# Mutating a minibinder against Endonuclease V

A surface that mixes greasy side chains with arginines asks two things of a binder: cover the nonpolar patches closely, and leave the charges with either water or a partner. This site on Endonuclease V from Dehalococcoides mccartyi posed that problem, with prolines, leucines, isoleucines and arginines spread over helical and loop segments.

Target sequence: MNVKIKKLHNWDMTPTEAILLQRELAQKVSACGTLSSISLVAGADVWHSRTSGMGRAAVVVLSYPDMNLVEVSRSEGDCHIPYIPGLLSFREMPLLLSAFEGLESMPDFILMDGQGLAHPRRLGIASHLGLFLNKPVIGCAKSRLVGEYAPLADEAGSYSDLYHNSQLVGRVLRTRRGVNPLFISVGHKICLEEACSRVADCCRGYRLPEPLRHAHLAAAQLI

Starting minibinder, 74 residues: LRELLIELLTDIYSTFKIKLKDGALKSDEVKEPAGEVYRYFYRIYGEPDAELGKIINDWNSSMKELTAYYKGLE

A model of the two together, with the target as the first chain:
């Protein structure tokens, strides 16, 4: 059974139209929910060529909680949309959706390399993806896009809440001692506490949780 | 239209300042963002009016200052 994708809008629009759309779609994001009966988790990432306009999306499905590889789906294509902070989803989603369409497995939740609610308009790529898939999605970003947080201890498991404009938008989590933390935010259909717990469940001694570590390697064609 | 463009450029600038503070900003990410926004806008809408042109020019000036600061750290 292939993943169903809700085609909420096309991708041909101006940056200002994209901002208006983000404001509208953000109202449809659910930051509520817990997960039950989990057997499959997906990780998703997009790689961009340093020298051409080519991009590659990868979606990797792992068994949960064992983290054994179940499926890899990739999509390649020209990506002529320039990188603009805050508009990442408009650059990466067409390739991502194609990779999800290629899945035969049905993941119970998805980790996306990027922000969810921790975004200027509360619609980072993880939230955008969650609306199109109508599935729980968690944003796991390697760098901050917005917000402030209190300093973290070096120990794995240490965390601080991430606030932007006095709103709780995510959590900064040290997943590996002495290594830069991850910026976790709700994408869709999951509460923040559950999202952080599930990310922690997917970690196996690396900075990135296993679904995203595998997705990163798959997007770079190293697995 | 004008308010949305100001919002976008403000958000981009804020993000670059955050990433610079965090040591996560690459010089290539700073050099072209205003130019990319302008070229994208121009391709869709054509020549910007004087008001929009001023906003883009002010943004480019701000990005030049940030780029110079970043180069000063090298």
């Amino acid at each position: 059974m292939n993943v169903k994708i809700k085609k909420l809008h096309n991708w041909d629009m101006t940056p200002t139209e994209a901002i208006l759309l983000q404001r509208e779609l953000a109202q449809k994001v659910s930051a509520c929910g817990t997960l039950s009966s989990i057997s499959l988790v997906a990780g998703a990432d997009v790689w961009h060529s340093r020298t051409s306009g080519m991009g590659r999306a990868a979606v990797v499905v792992l068994s949960y909680p064992d983290m054994n590889l179940v499926e890899v789906s990739r999509s390649e294509g020209d990506c002529h949309i320039p990188y603009i902070p805050g508009l990442l989803s408009f650059r990466e989603m067409p390739l991502l959706l194609s990779a999800f369409e290629g899945l035969e497995s049905m993941p119970d939740f998805i980790l996306m390399d990027g922000q969810g609610l921790a975004h200027p308009r509360r619609l980072g790529i993880a939230s955008h993806l969650g609306l199109f898939l109508n599935k729980p999605v968690i944003g796991c970003a390697k760098s901050r896009l917005v917000g402030e947080y209190a300093p973290l201890a070096d120990e794995a498991g240490s965390y601080s809440d991430l606030y932007h404009n006095s709103q709780l938008v995510g959590r900064v989590l040290r997943t590996r001692r002495g290594v830069n933390p991850l910026f976790i935010s709700v994408g869709h259909k999951i509460c923040l506490e559950e999202a952080c717990s599930r990310v922690a469940d997917c970690c196996r001694g690396y900075r990135l949780p296993e679904p995203l570590r595998h997705a990163h390697l798959a997007a770079a064609q190293l697995i | 239209l004008r308010e949305l463009l100001i919002e976008l450029l403000t958000d981009i600038y804020s993000t670059f300042k955050i990433k610079l503070k965090d040591g996560a900003l690459k010089s290539d990410e700073v050099k072209e963002p205003a130019g990319e926004v302008y070229r994208y806008f121009y391709r869709i809408y054509g020549e910007p009016d004087a008001e929009l042109g001023k906003i883009i020019n002010d943004w480019n000036s701000s990005m030049k200052e940030l780029t110079a600061y970043y180069k000063g750290l090298e």

All structures and binding effects described here came from computation, not measurement.

In the starting model, the binder's first helix laid L4, L8, I12 and F16 against the target, while its E7, D11 and D22 paired with target arginines. The second helix added contacts through E36, Y40 and I44. Each mutant was built from and compared with the best design so far, called the reference.

1. Under E7L, L8T and Y45T together, the predicted interface became weaker. In the reference, binder E7 formed salt bridges with target R23 and R121, L8 nestled against target I19 and L87, and Y45 grazed target T14 and T16. The mutant could not be placed reliably on the target, and no single mutation could be blamed. None was kept.

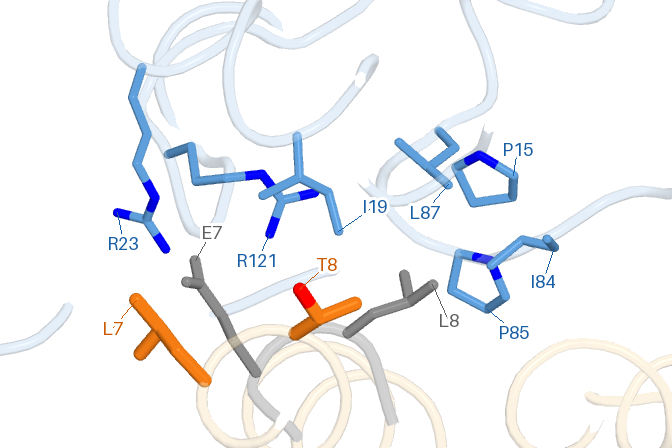
Binder mutations L8T and E7L, old side chains in gray and new in orange, with target P15, I19, R23, I84, P85, L87 and R121 in blue. Throughout, dashed lines are the polar contacts of just the one model drawn; some don't hold up in repeat predictions, and the text doesn't count them.

2. Next to the reference, the Y45Q mutant was predicted to bind about equally well. Tyrosine on the second helix had only brushed target T14 and T16, and glutamine found no lasting partner. Binder Y40 gained hydrogen bonds to those same residues, perhaps compensating. The reference stayed.

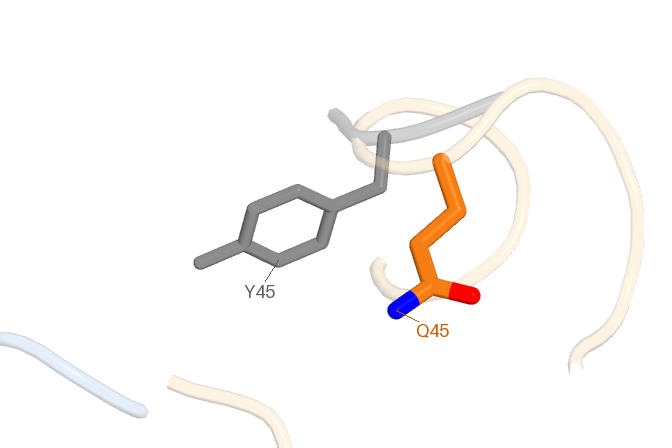
Y45Q, with the old binder overlaid on the new pose and no target residue near enough to draw.

3. The E7Q mutation was roughly neutral for predicted binding and was not kept. The uncharged amide gave up the salt bridges to target R23 and R121 and only skimmed R23. Those bridges may have been worth little, or new contacts, including binder E32 on target P82, may have offset them.

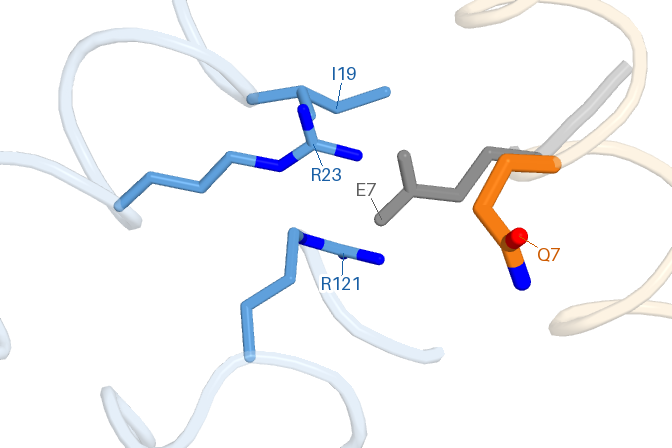
E7Q with target I19, R23 and R121.

4. With E7D made, the binder was expected to bind about as well, and the reference stood. The shorter acid still paired with target R23 but not R121, while binder R43 gained a salt bridge to target D12. Reaching both arginines from position 7 seemed unnecessary.

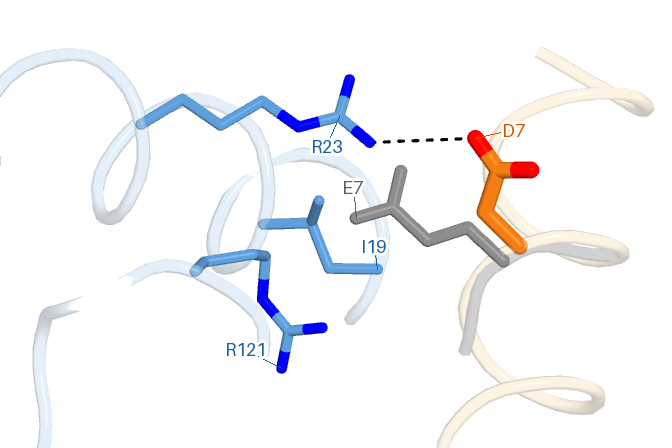
E7D with target I19, R23 and R121.

5. In the A24T mutant, the modelled interaction was slightly favoured. Alanine, in the loop after the first helix, had hardly reached target S143, and the larger threonine rested against it, a plausible source of the small gain. Binder Y45 also gained a hydrogen bond to target T16, while K19 lost one to the target's R144 backbone. This became the reference.

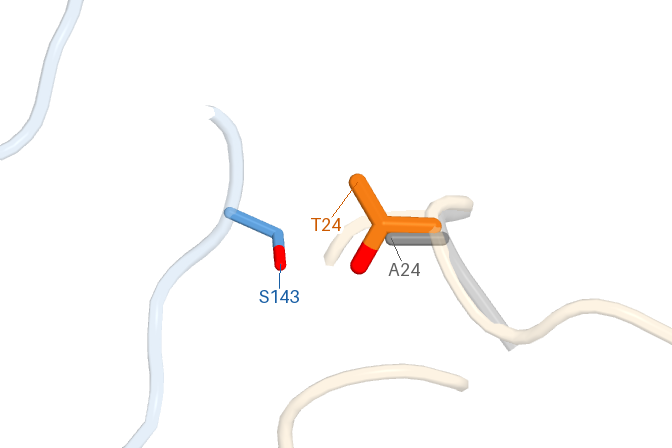
A24T with target S143.

6. Under T15M, the computed interface probably became weaker, and the mutation was dropped. Threonine on the first helix had touched target P85 and L145 and hydrogen bonded to the L145 backbone. Methionine extended the packing to target G86 and P120 but lacked that bond. Wider contact was apparently no guarantee of a better fit.

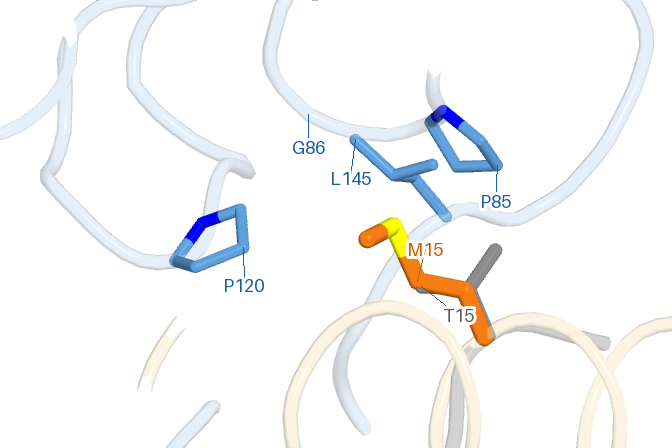
T15M with target P85, G86, P120 and L145.

7. Compared with the reference, the I18Y mutant probably bound worse in the model and was set aside. Isoleucine on the first helix had leaned on target R144. Tyrosine also reached target V146, G147 and E148, hydrogen bonding to the last. However, binder F16 left target P85, and binder K19 and T24 lost contacts with target S143, which may have outweighed the gains.

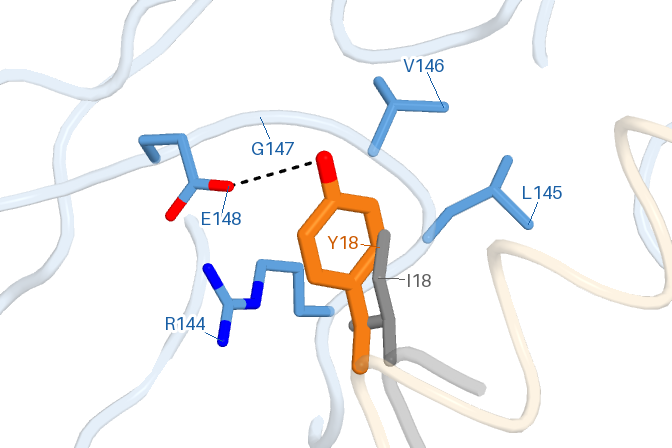
I18Y with target R144, L145, V146, G147 and E148.

8. The E65S mutation greatly helped predicted binding and joined A24T in the reference. Neither residue at this third-helix position made lasting contact with the target. Elsewhere, binder L5 regained target T16, K19 recovered its bond to the target's R144 backbone, and Y45 left target T14. These small shifts did not readily explain so large a gain.

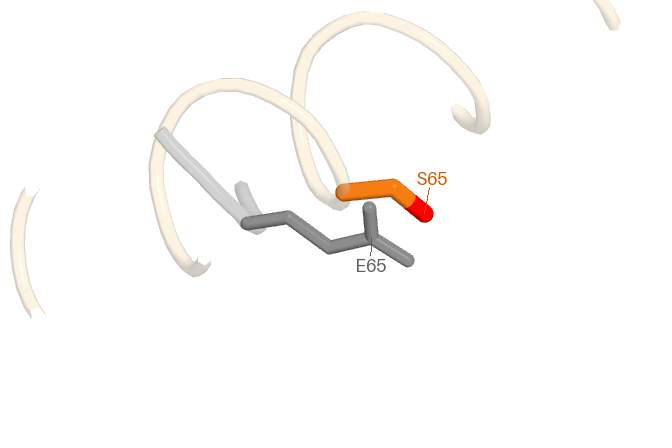
E65S, with no target residue near enough to draw.

9. When T15M was made on this new reference, the binder was predicted to bind far worse. Methionine again added target G86 and P120 to threonine's contacts with P85 and L145, but binder L8 came off target P15 and binder V37 off target I84. Accommodating it may have disturbed packing elsewhere. Threonine stayed.

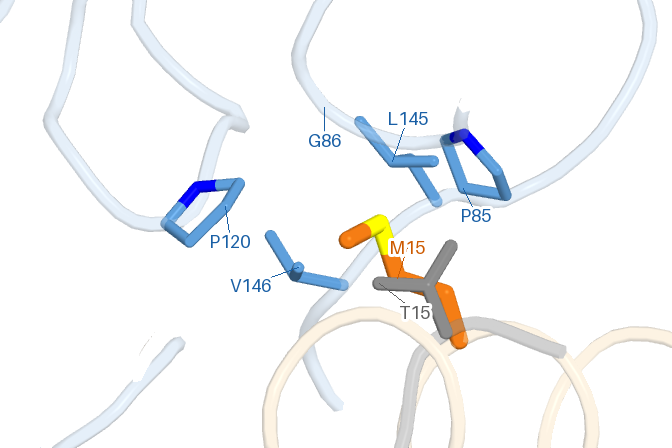
T15M with target P85, G86, P120, L145 and V146.

10. In the T15L mutant, the computed interaction was strongly disfavoured. Leucine touched target P85 and L145, as threonine had, but the binder shifted, with L1 and L5 losing target T16 and L8 losing target P15. A greasier side chain here seemed to unseat the start of the helix, and it was not kept.

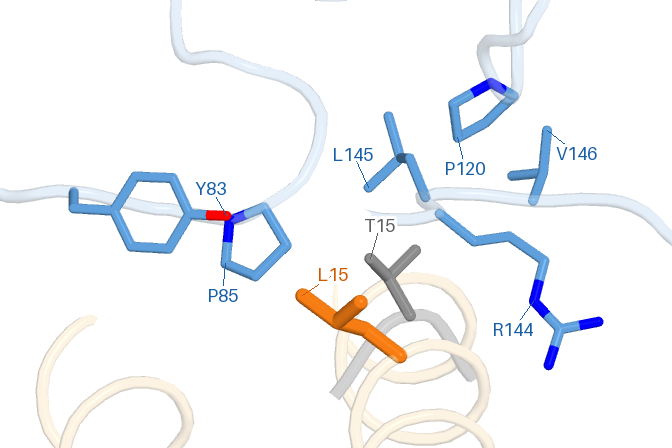
T15L with target Y83, P85, P120, R144, L145 and V146.

11. Under T15Q, the modelled interface became weaker, so threonine remained. Glutamine held on to target P85 and hydrogen bonded to target Y83, but gave up L145. Binder I12, F16 and I18 also lost target I84, P85 and V146, respectively. The new polar bond apparently did not repay that nonpolar packing.

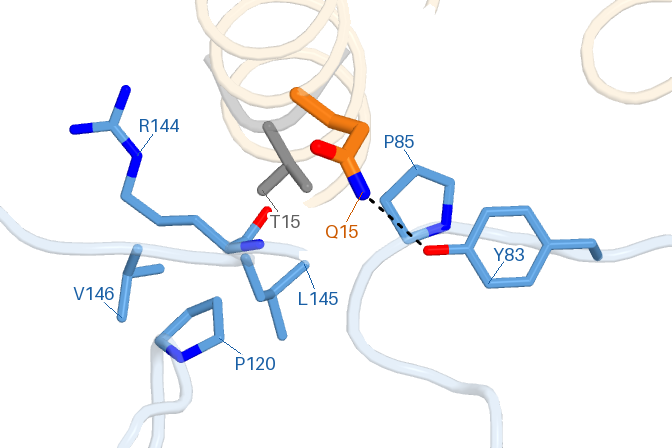
T15Q with target Y83, P85, P120, R144, L145 and V146.

12. Next to the reference, the D11E mutant was predicted to bind far worse and was discarded. Glutamate preserved this first-helix position's salt bridge to target R121 and added contact with P120. Yet the binder moved, separating its F16 from target P85 and its K19 from target S143. With the charge unchanged, the extra methylene was the likely problem.

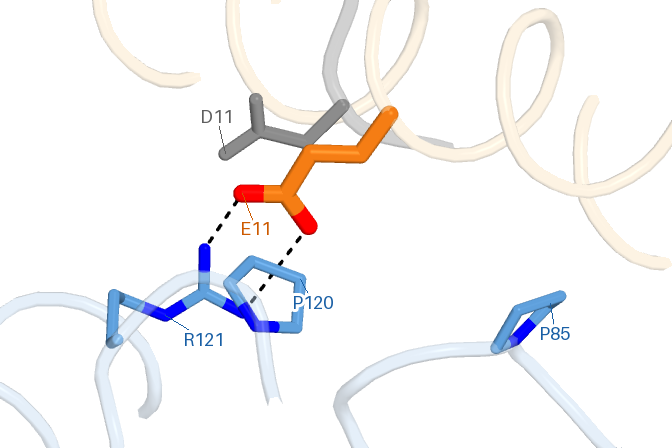
D11E with target P85, P120 and R121.

13. The V37I mutation was about neutral for computed binding and was not carried forward. Both side chains sat against target I84 from the second helix. Binder F41 lost its own contact with that residue, so the larger isoleucine may simply have redistributed the packing.

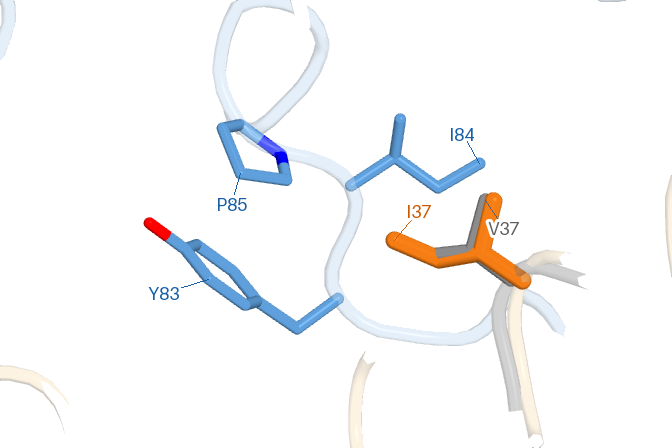
V37I with target Y83, I84 and P85.

14. With K19H made, the binder was expected to bind far worse, and lysine stayed. From the first helix, lysine had hydrogen bonded to target S143 and the R144 backbone, and histidine managed only the latter. Binder L8, F16 and V37 also lost target P15, P85 and I84, respectively, suggesting a cost spread across the interface.

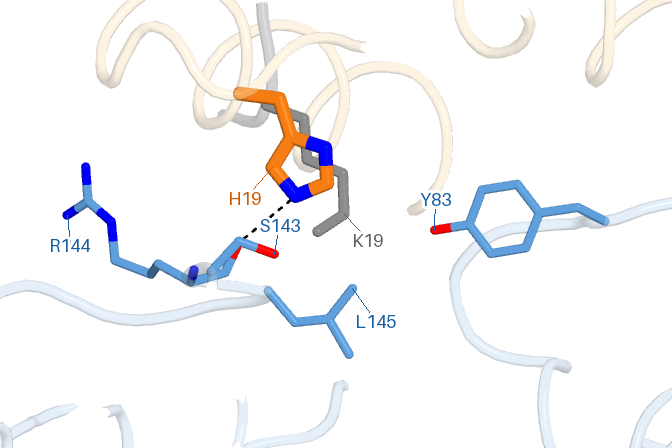
K19H with target Y83, S143, R144 and L145.

15. In the mutant combining K21E, P33K and D49N, the predicted interaction was favoured, and all three entered the reference. None of the old residues had a steady target partner. Now binder E21, on the first helix, formed a salt bridge with target R144, and K33, on the second, lay against target Y83. Binder loop residue N49 made no lasting contact. Facing an arginine with an acid made chemical sense, but no mutation was tested alone.

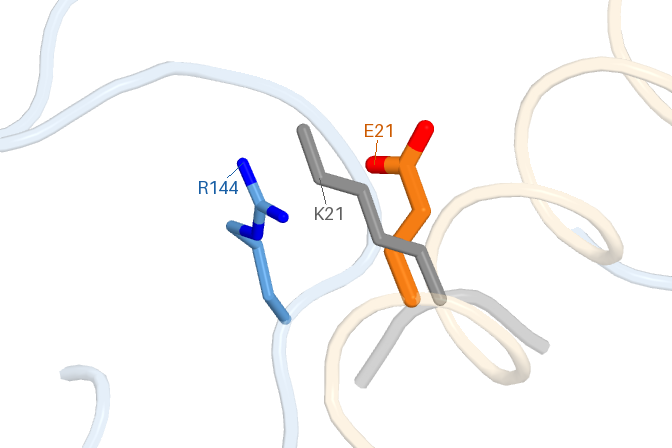
K21E with target R144.

16. Under K19V, the modelled interface became neither clearly stronger nor weaker, leaving the reference unchanged. Valine lost lysine's hydrogen bonds to target S143 and R144 and merely brushed the arginine. The binder's E21 salt bridge and K33 contact disappeared too. The contacts did not explain why this cost so little.

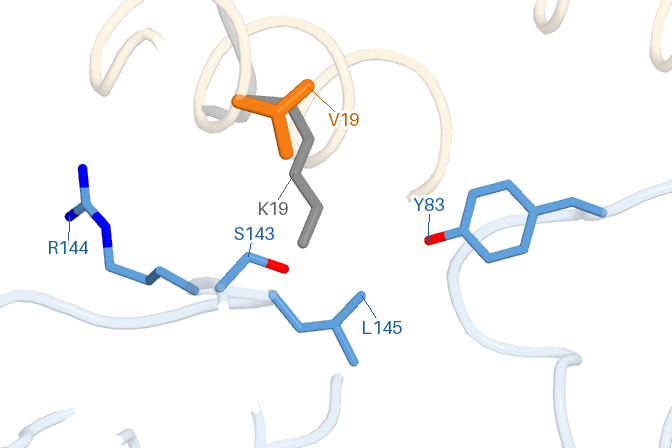
K19V with target Y83, S143, R144 and L145.

17. Against the current reference, the K19H mutant was predicted to bind about equally well and was not kept. Histidine traded lysine's bonds to target S143 and R144 for one to target Y83, which binder K33 no longer touched. The contrast with mutant 14 suggested that this position's tolerance depended on the surrounding sequence.

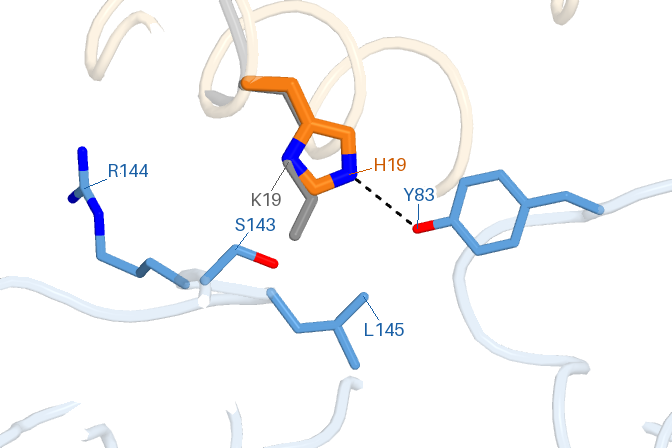
K19H beside target Y83, S143, R144 and L145.

18. The I18T mutation was essentially neutral for predicted binding, and isoleucine stayed. Threonine still rested on target R144, although binder T15 lost its bond to the target's L145 backbone and binder E21 lost its salt bridge. A smaller, more polar residue seemed adequate here.

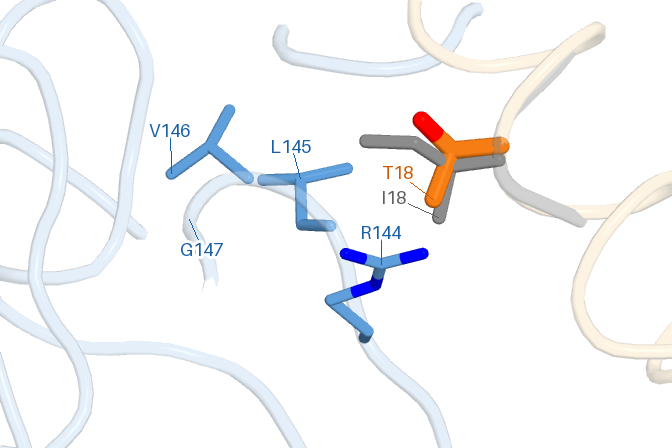
I18T with target R144, L145, V146 and G147.

19. When T15H was made, the binder was expected to bind about as well, and the reference held. Like threonine, histidine touched target P85 and L145 and hydrogen bonded to the L145 backbone, and it also reached target P120. Size alone therefore could not explain the earlier losses. The backbone bond may have helped, but the reference for mutants 9 to 11 also lacked it, and histidine was tested in a different background.

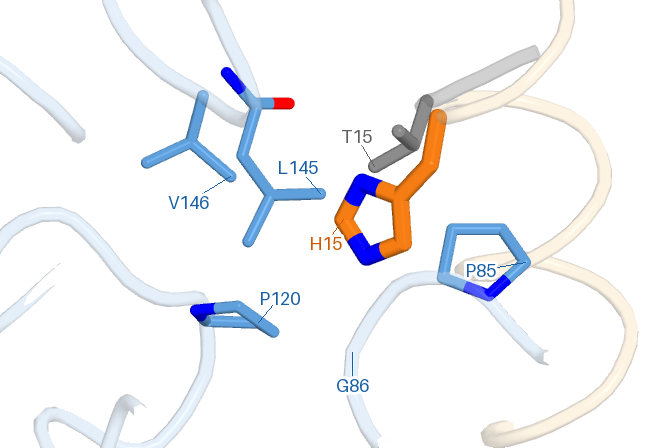
T15H with target P85, G86, P120, L145 and V146.

The best design overall was mutant 15, carrying K21E, A24T, P33K, D49N and E65S. It had a confidently modelled interface and was predicted to bind far better than the start.

Final sequence: LRELLIELLTDIYSTFKIKLEDGTLKSDEVKEKAGEVYRYFYRIYGEPNAELGKIINDWNSSMKSLTAYYKGLE

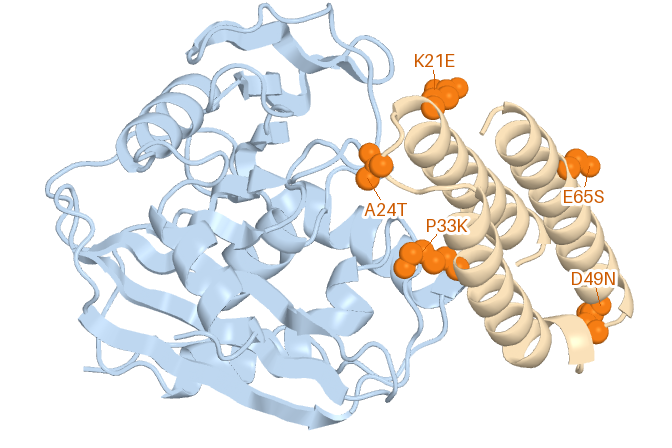
The final complex, with the target in pale blue, the binder in pale orange and side chains that differ from the start as orange spheres.

For this target, the predictions favoured a nonpolar face built from two helices. Binder L4, L8, Y40, F41, I44 and Y45 covered the target's helical patch around P15, T16 and I19, while binder I12, F16, V37, Y40 and F41 met the target loop around I84 and P85. Acids answered the arginines: binder E7 for target R23, D11 for target R121, and E21 and D22 for target R144.

Among the binder positions tested, the models preferred short aspartate at 11, threonine or possibly histidine at 15, and, slightly, threonine at 24. They strongly favoured serine over glutamate at 65, away from the interface. Position 7 accepted aspartate or glutamine, 18 threonine, 37 isoleucine and 45 glutamine, while lysine was the safest choice at 19 across backgrounds. The predictions argued against glutamate at 11, methionine, leucine or glutamine at 15, and probably tyrosine at 18. Most of these added a local contact, but all lost packing elsewhere on the target.